A helical minibinder against a Bacteroidota response regulator

A surface that mixes hydrocarbon side chains with charged and polar groups poses a problem for any partner: covering the former tends to take water away from the latter, which then need other hydrogen bonds. The site studied here, formed by helices and loops of a DNA-binding response regulator from Bacteroidota, is such a surface. A 71-residue minibinder meets it with two helices.

Target sequence: MIQVLMVEDHPLVKEGIMAILADEEGINCAGHFYNGTDLLYRLKSFQPDVILMDIDLPDMNGLELCKQVKALYPAVCVVALSINNQAGIIKKMMENGASGYVLKDAAQHEITEAIRTVVKGKQYFSRSASLYLRKADTGKLPPLTRREKQVLEKIADGLTNPQIAEQLFVDVSTVNSHRKNMLAKFGVQNTAALIKLAIKENLI

Starting binder: SNREEMKRRMMKVLENMFPSTKRFAKARYERLKRRARRGEGESLEEVERNEREMKAKIERDYKEDMERTRQ

Folding the sequences together gives this model.
């Protein structure tokens, strides 16, 4: 019997996934949590075989939650559940110790297939996640940091560096450094090229 | 644009999950009603009450999740 915990903050998504799991022999959903804090508390007394982990949680970064869980409980397998198809995010989640990544628009059988695959010590990517990873590998795009993404999104919205600095509560020199670092990271000559690349590759 | 794309994706997930979750609930409660008619488990009255409550919950969850996603 594979023991599963789920952390998901959308009630309908939780109900839908629990319904999928309820029909599966050999899989038991032993609990559900709306946030990472409650998951971490439960893990002190009960370690599952698999955690279905939403990346977009209300109280913490799911990427960091995965890293923390794997550091504390190395035997627990993490399968990411997300709407985020960005290869950089998929790669970062796996780098942080996840064994699987399933997009929420994946076929329902892929959720149970992921659970059965990762408990055997293998990695699982939903079909659509695999396609986005293959697309990114031809371009070798590094991921944006959280701050870089914030800056880039505001540049795309038309804000000036001082306006961005004000909204993010940082110095203008910090905004300039993020802009310069992104140009170097992606090998582009100017901000317009950076925005065009980022939109084309779904980085923002 | 990325925020709008993630919003669109989440709305599509919710739209697909709503009817499938209703189908699973219907099937489950039909099984429980058959058991209740045989005198097994909960009474038929309890099963029917729980079914109505689950249907209402699924509807409420859908509306709330869609509204949050549109924000």
């Amino acid at each position: 019997m594979i023991q599963v915990l789920m952390v998901e903050d959308h009630p309908l998504v939780k109900e839908g996934i629990m319904a999928i799991l309820a029909d599966e022999e050999g899989i038991n959903c032993a609990g559900h949590f709306y946030n990472g804090t409650d998951l971490l508390y439960r893990l002190k007394s009960f370690q599952p075989d698999v955690i279905l982990m939403d990346i977009d949680l209300p109280d913490m970064n799911g990427l960091e939650l995965c890293k923390q869980v794997k550091a504390l409980y190395p035997a627990v397998c993490v399968v990411a559940l997300s709407i985020n198809n960005q290869a950089g995010i998929i790669k970062k989640m796996m780098e942080n110790g996840a064994s699987g990544y399933v997009l929420k628009d994946a076929a329902q059988h892929e959720i149970t297939e992921a659970i059965r695959t990762v408990v055997k010590g293998k990695q699982y990517f939903s079909r659509s996640a695999s396609l986005y990873l293959r697309k990114a590998d031809t371009g070798k795009l590094p991921p944006l940091t959280r701050r870089e993404k914030q800056v880039l999104e505001k540049i795309a919205d038309g804000l000036t560096n001082p306006q961005i600095a004000e909204q993010l509560f940082v110095d203008v020199s910090t905004v300039n450094s993020h802009r310069k670092n992104m140009l170097a990271k992606f090998g582009v000559q100017n901000t317009a090229a950076l925005i065009k690349l980022a939109i084309k590759e779904n980085l923002i | 644009s990325n925020r709008e794309e993630m919003k669109r994706r989440m709305m599509k997930v919710l739209e697909n999950m709503f009817p499938s979750t209703k189908r699973f609930a219907k099937a489950r409660y039909e099984r429980l009603k058959r058991r209740a008619r045989r005198g097994e488990g909960e009474s038929l009255e309890e099963v029917e009450r729980n079914e109505r409550e689950m249907k209402a919950k699924i509807e409420r969850d859908y509306k709330e999740d869609m509204e949050r996603t549109r924000q």

All structures and outcomes here are computed predictions rather than measurements, and real binding may differ. Every mutation is in the binder, and each mutant is built on and compared with the reference, the best design up to that point.

(1) Phe18Tyr with Ser20Thr, both in the first helix, is expected to make little difference. Tyr18 rests against target Leu12, which phenylalanine only grazes, while Thr20 gives up the serine's hydrogen bond to target Gln108. The changes may offset each other, or neither may matter much. The starting design remains the reference.

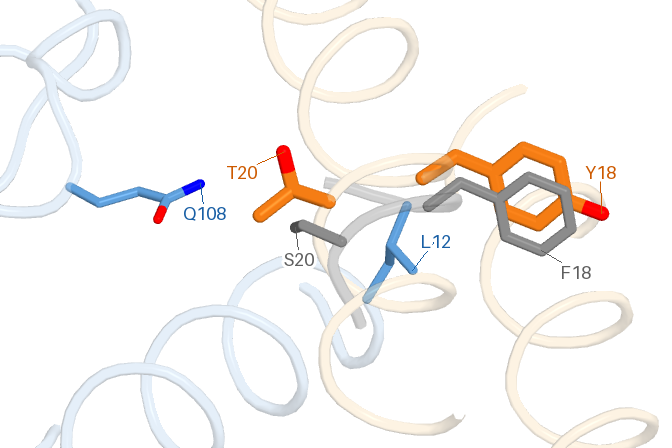
Phe18Tyr and Ser20Thr beside target Leu12 and Gln108, with old side chains gray, new ones orange and target residues blue. Throughout, dashed lines are the polar contacts of just the one model drawn; the text follows the consensus of the predictions, so the two can differ.

(2) Met10Trp with Phe24Val is expected to hurt badly. Tryptophan keeps the methionine's contacts with target His10 and Ile83 and adds Lys104; valine keeps target Ala19 and adds Ile20. However, binder Arg68 loses its hydrogen bond to target His10. The bulky indole may fit poorly among these loops, although the pair leaves the cause open.

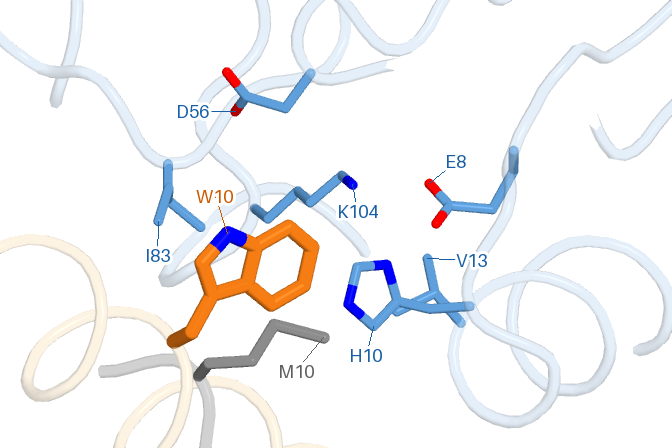
Met10Trp among target His10, Ile83 and Lys104.

(3) Met17Phe with Asp61Leu is expected to help. Methionine packs against target Val13 alone, whereas the phenyl ring covers target Leu12, Val13, Gly16 and Ile17, a nonpolar patch where glycine leaves room for a ring. In the second helix, Leu61 retains contact with target Pro11 and Leu12 while removing a negative charge near target Glu15. Fuller packing and reduced repulsion could each contribute. Both mutations enter the reference.

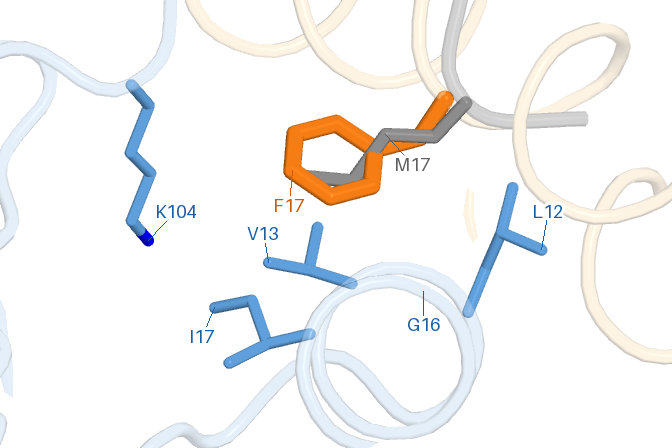
Met17Phe with target Leu12, Val13, Gly16 and Ile17.

(4) Phe24Leu, further along the first helix, is expected to help. In the current reference, Phe24 touches target Ala19, Ile20 and Gln108; leucine keeps only the first two. The contacts do not readily explain the gain, though a smaller aliphatic group may sit more comfortably against alanine and isoleucine. This mutant becomes the reference.

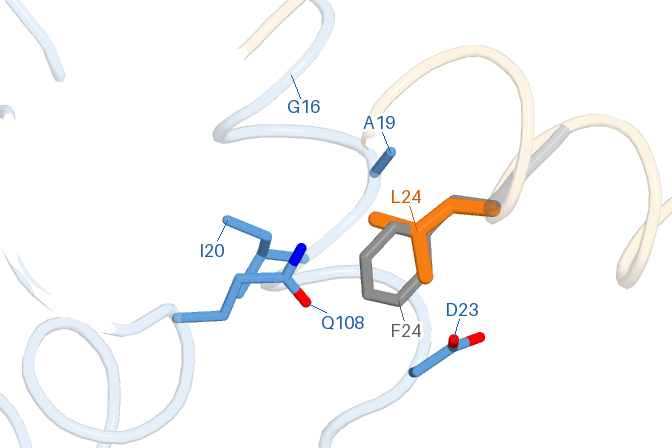
Phe24Leu near target Ala19, Ile20 and Gln108, with the old binder superimposed on the new pose.

(5) From Phe18Tyr alone, no appreciable change is expected. Either ring merely brushes target Leu12, suggesting that the added hydroxyl has little to do at the interface. The reference keeps Phe18.

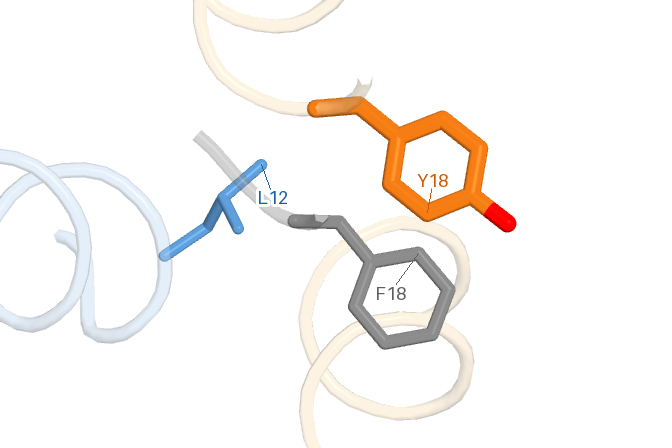
Phe18Tyr beside target Leu12.

(6) Phe17Tyr is expected to be neutral. Tyrosine covers the same patch as phenylalanine and also reaches target Gln108. The shared aromatic ring appears to do the work, with the hydroxyl tolerated but unrewarded. Phe17 stays.

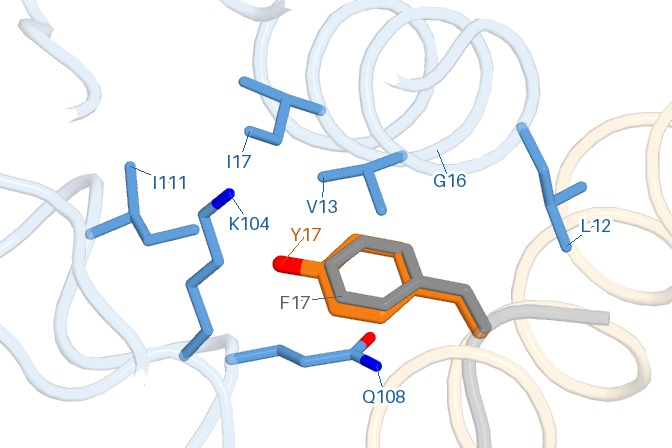
Phe17Tyr with target Leu12, Val13, Gly16, Ile17 and Gln108.

(7) Together, Val13Ala and Asp65Met are expected to hurt severely. Alanine still touches target Lys104, as the binder's valine does. In the second helix, Asp65 lies against target His10 and accepts a hydrogen bond from the backbone of target Leu12; methionine contacts His10 and Pro11 but forfeits that bond. Binder Phe17 also parts from target Leu12, and binder Arg68 from the backbone of target Asp9. Loss of a polar anchor is a plausible cause, though neither mutation is tested separately.

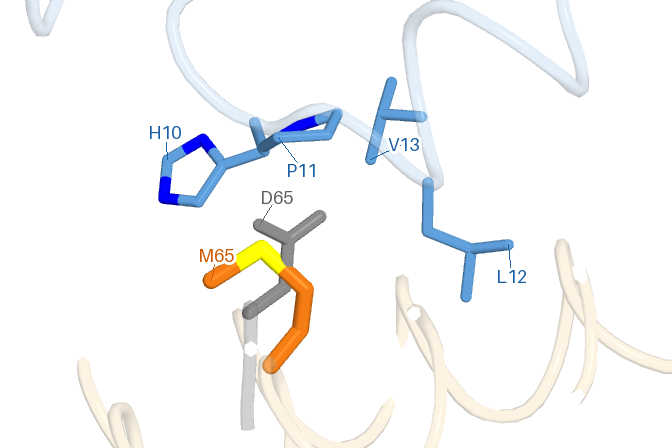
Asp65Met beside target His10, Pro11 and Leu12.

(8) Met10Thr is expected neither to help nor to hurt. The shorter threonine retains target His10 but no longer reaches Ile83, so that part of the methionine's packing seems dispensable. The reference is unchanged.

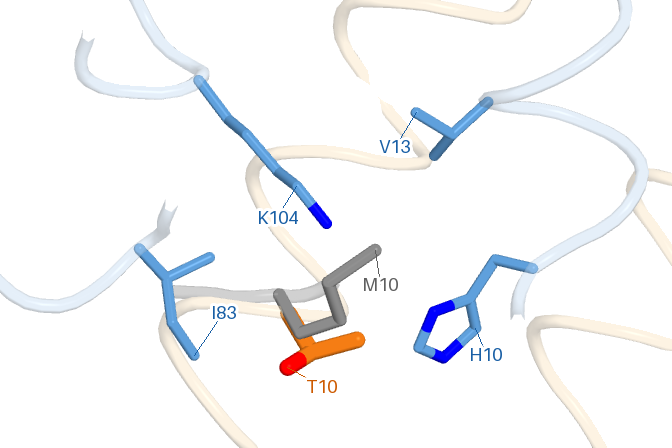
Met10Thr with target His10, Val13, Ile83 and Lys104.

(9) Met6Ile and Arg9Tyr, early in the first helix, are expected to hurt in combination. Isoleucine scarcely reaches target Ile83, against which methionine packs. Tyrosine still touches Ile83, but trades the arginine's hydrogen bonds to target Asn85 and the Ile83 backbone for one to target Asp105. Long, flexible side chains may follow this loop better, but the loss cannot be assigned to either position.

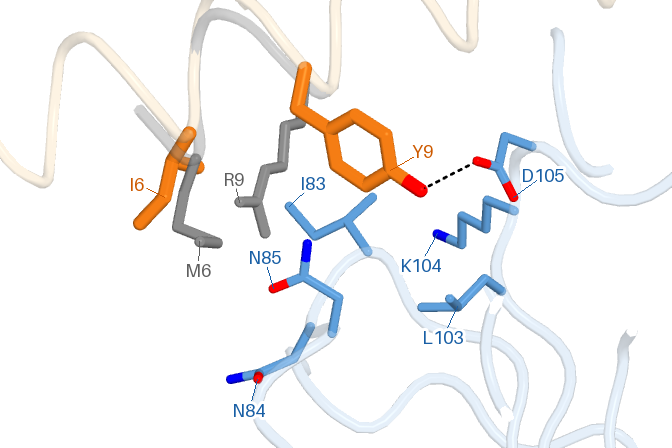
Met6Ile and Arg9Tyr near target Ile83, Asn85 and Asp105.

(10) Phe17Asn with Arg68Phe is expected to hurt greatly. The small, polar asparagine only skims target Leu12 and Val13, leaving behind the ring's contacts with Gly16 and Ile17. Phe68 cannot replace the arginine's hydrogen bond to the backbone of target Asp9 and finds no lasting contact. Either loss, or both, could account for the result.

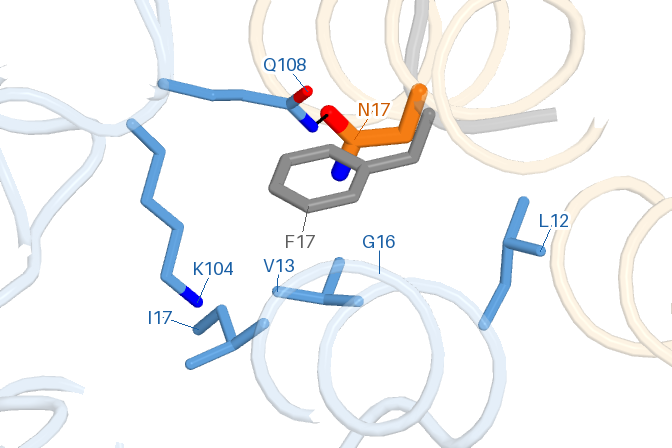
Phe17Asn with target Leu12, Val13, Gly16 and Ile17.

(11) Combining Phe17Tyr with Asp65Trp is expected to hurt badly. Like methionine before it, Trp65 lies against target His10 and Pro11 without bonding to the Leu12 backbone. Binder Arg68 again loses its bond to target Asp9, and the ring at position 17 leaves target Leu12. Since Phe17Tyr alone is neutral, replacement of the aspartate is the likely cause.

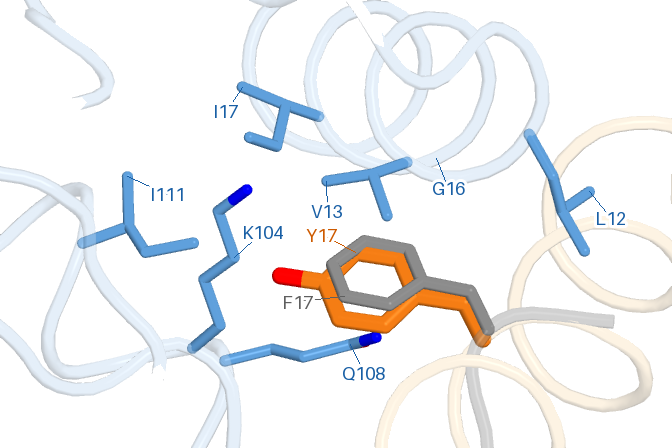
Phe17Tyr in this mutant, with target Leu12, Val13, Gly16 and Ile17.

(12) The pair Phe17Tyr and Tyr62Asn is expected to hurt severely. In the reference, Tyr62 packs from the second helix against target Leu12. The mutant cannot be placed reliably on the target, so its contacts are unknown. The tolerance for Tyr17 alone points to Tyr62, whose ring may help enclose Leu12 or support the binder's own fold.

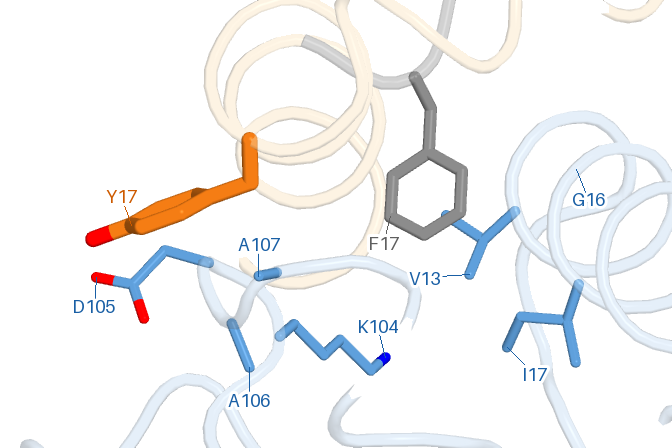
Phe17Tyr near target Val13, Gly16, Ile17 and Lys104, with the mutant superimposed on the earlier design's pose.

(13) Leu24Thr with Arg31Gly is expected to hurt. Threonine keeps target Ala19 but loses Ile20, and glycine removes the salt bridge from binder Arg31 to target Asp23. Both new residues also favor helices less than those they replace, so packing, charge pairing and helix stability may all contribute.

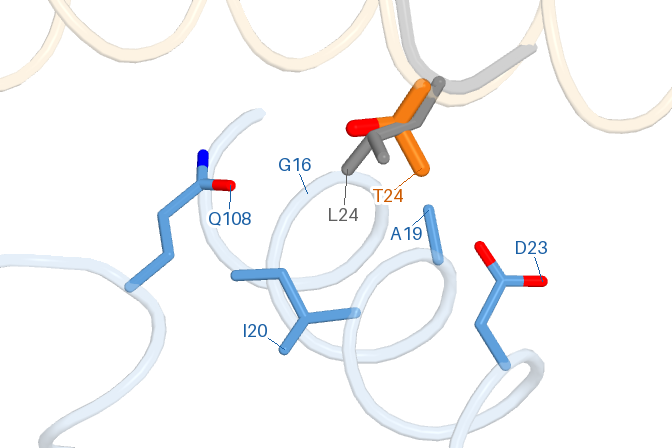
Leu24Thr beside target Ala19, Ile20 and Asp23.

(14) On its own, Met10Phe is expected to hurt. The ring retains target His10 and Ile83 and adds target Val13, while binder Arg9 exchanges its hydrogen bond to target Asn85 for a salt bridge with Asp105. Taken with the threonine and tryptophan mutants, this suggests that position 10 accepts a smaller side chain more readily than a rigid, bulky one.

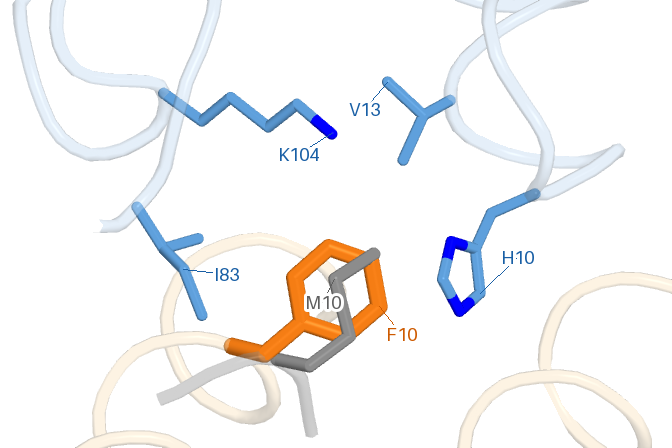
Met10Phe among target His10, Val13 and Ile83.

(15) Leu24Lys with Asp65Met is expected to hurt greatly. Lysine preserves the leucine's packing against target Ala19 and Ile20 and adds a salt bridge to Asp23. Met65, however, lacks the bond to the target Leu12 backbone, and binder Phe17 and Arg68 lose the same contacts as in mutant 7. The recurring pattern implicates position 65, leaving the lysine's own effect unresolved.

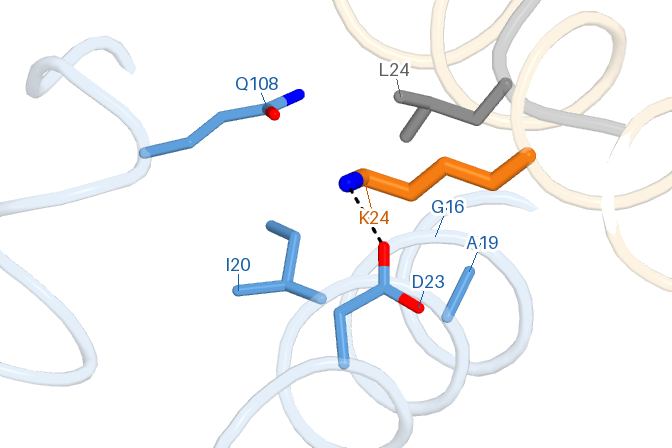
Leu24Lys beside target Ala19, Ile20 and Asp23.

The best design overall is mutant 4, which carries Met17Phe, Phe24Leu and Asp61Leu. It is predicted to bind better than the starting design, and its interface is modelled with confidence.

Final binder: SNREEMKRRMMKVLENFFPSTKRLAKARYERLKRRARRGEGESLEEVERNEREMKAKIERLYKEDMERTRQ

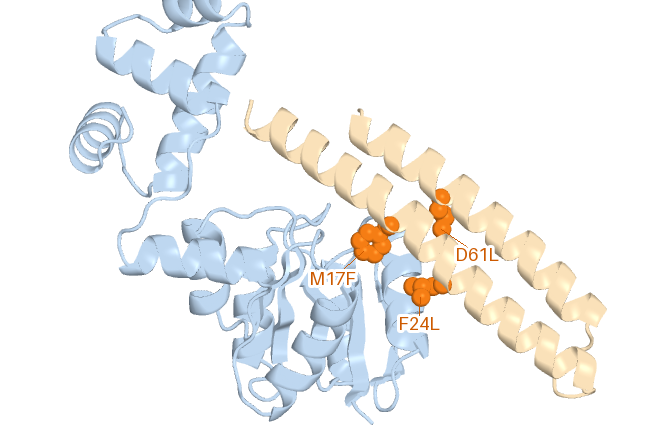
The final complex, with the target pale blue, the binder pale orange and the side chains of Phe17, Leu24 and Leu61 as orange spheres.

The predictions favor a binder that covers the target helix from Pro11 to Ile20 with nonpolar groups: an aromatic ring at binder position 17, leucine in preference to phenylalanine at 24, and Leu61 and Tyr62 around target Leu12. The benefits of Phe17 and Leu61 are seen only jointly. Beside this packing, they favor aspartate at 65, hydrogen-bonded to the target backbone; every mutant lacking it fares far worse. Paired mutations give weaker grounds for keeping binder Met6 against target Ile83, and Arg9, Arg31 and Arg68 with their polar partners.

Position 10 accepts methionine or threonine, and position 18 phenylalanine or tyrosine. The predictions discourage aromatic bulk at 10, hydrophobic replacements at 65 and, on the evidence of double mutants, small polar residues at 17, 24 and 62. At this site, added contacts are not in themselves expected to help, particularly when a hydrogen bond to the target backbone is the price.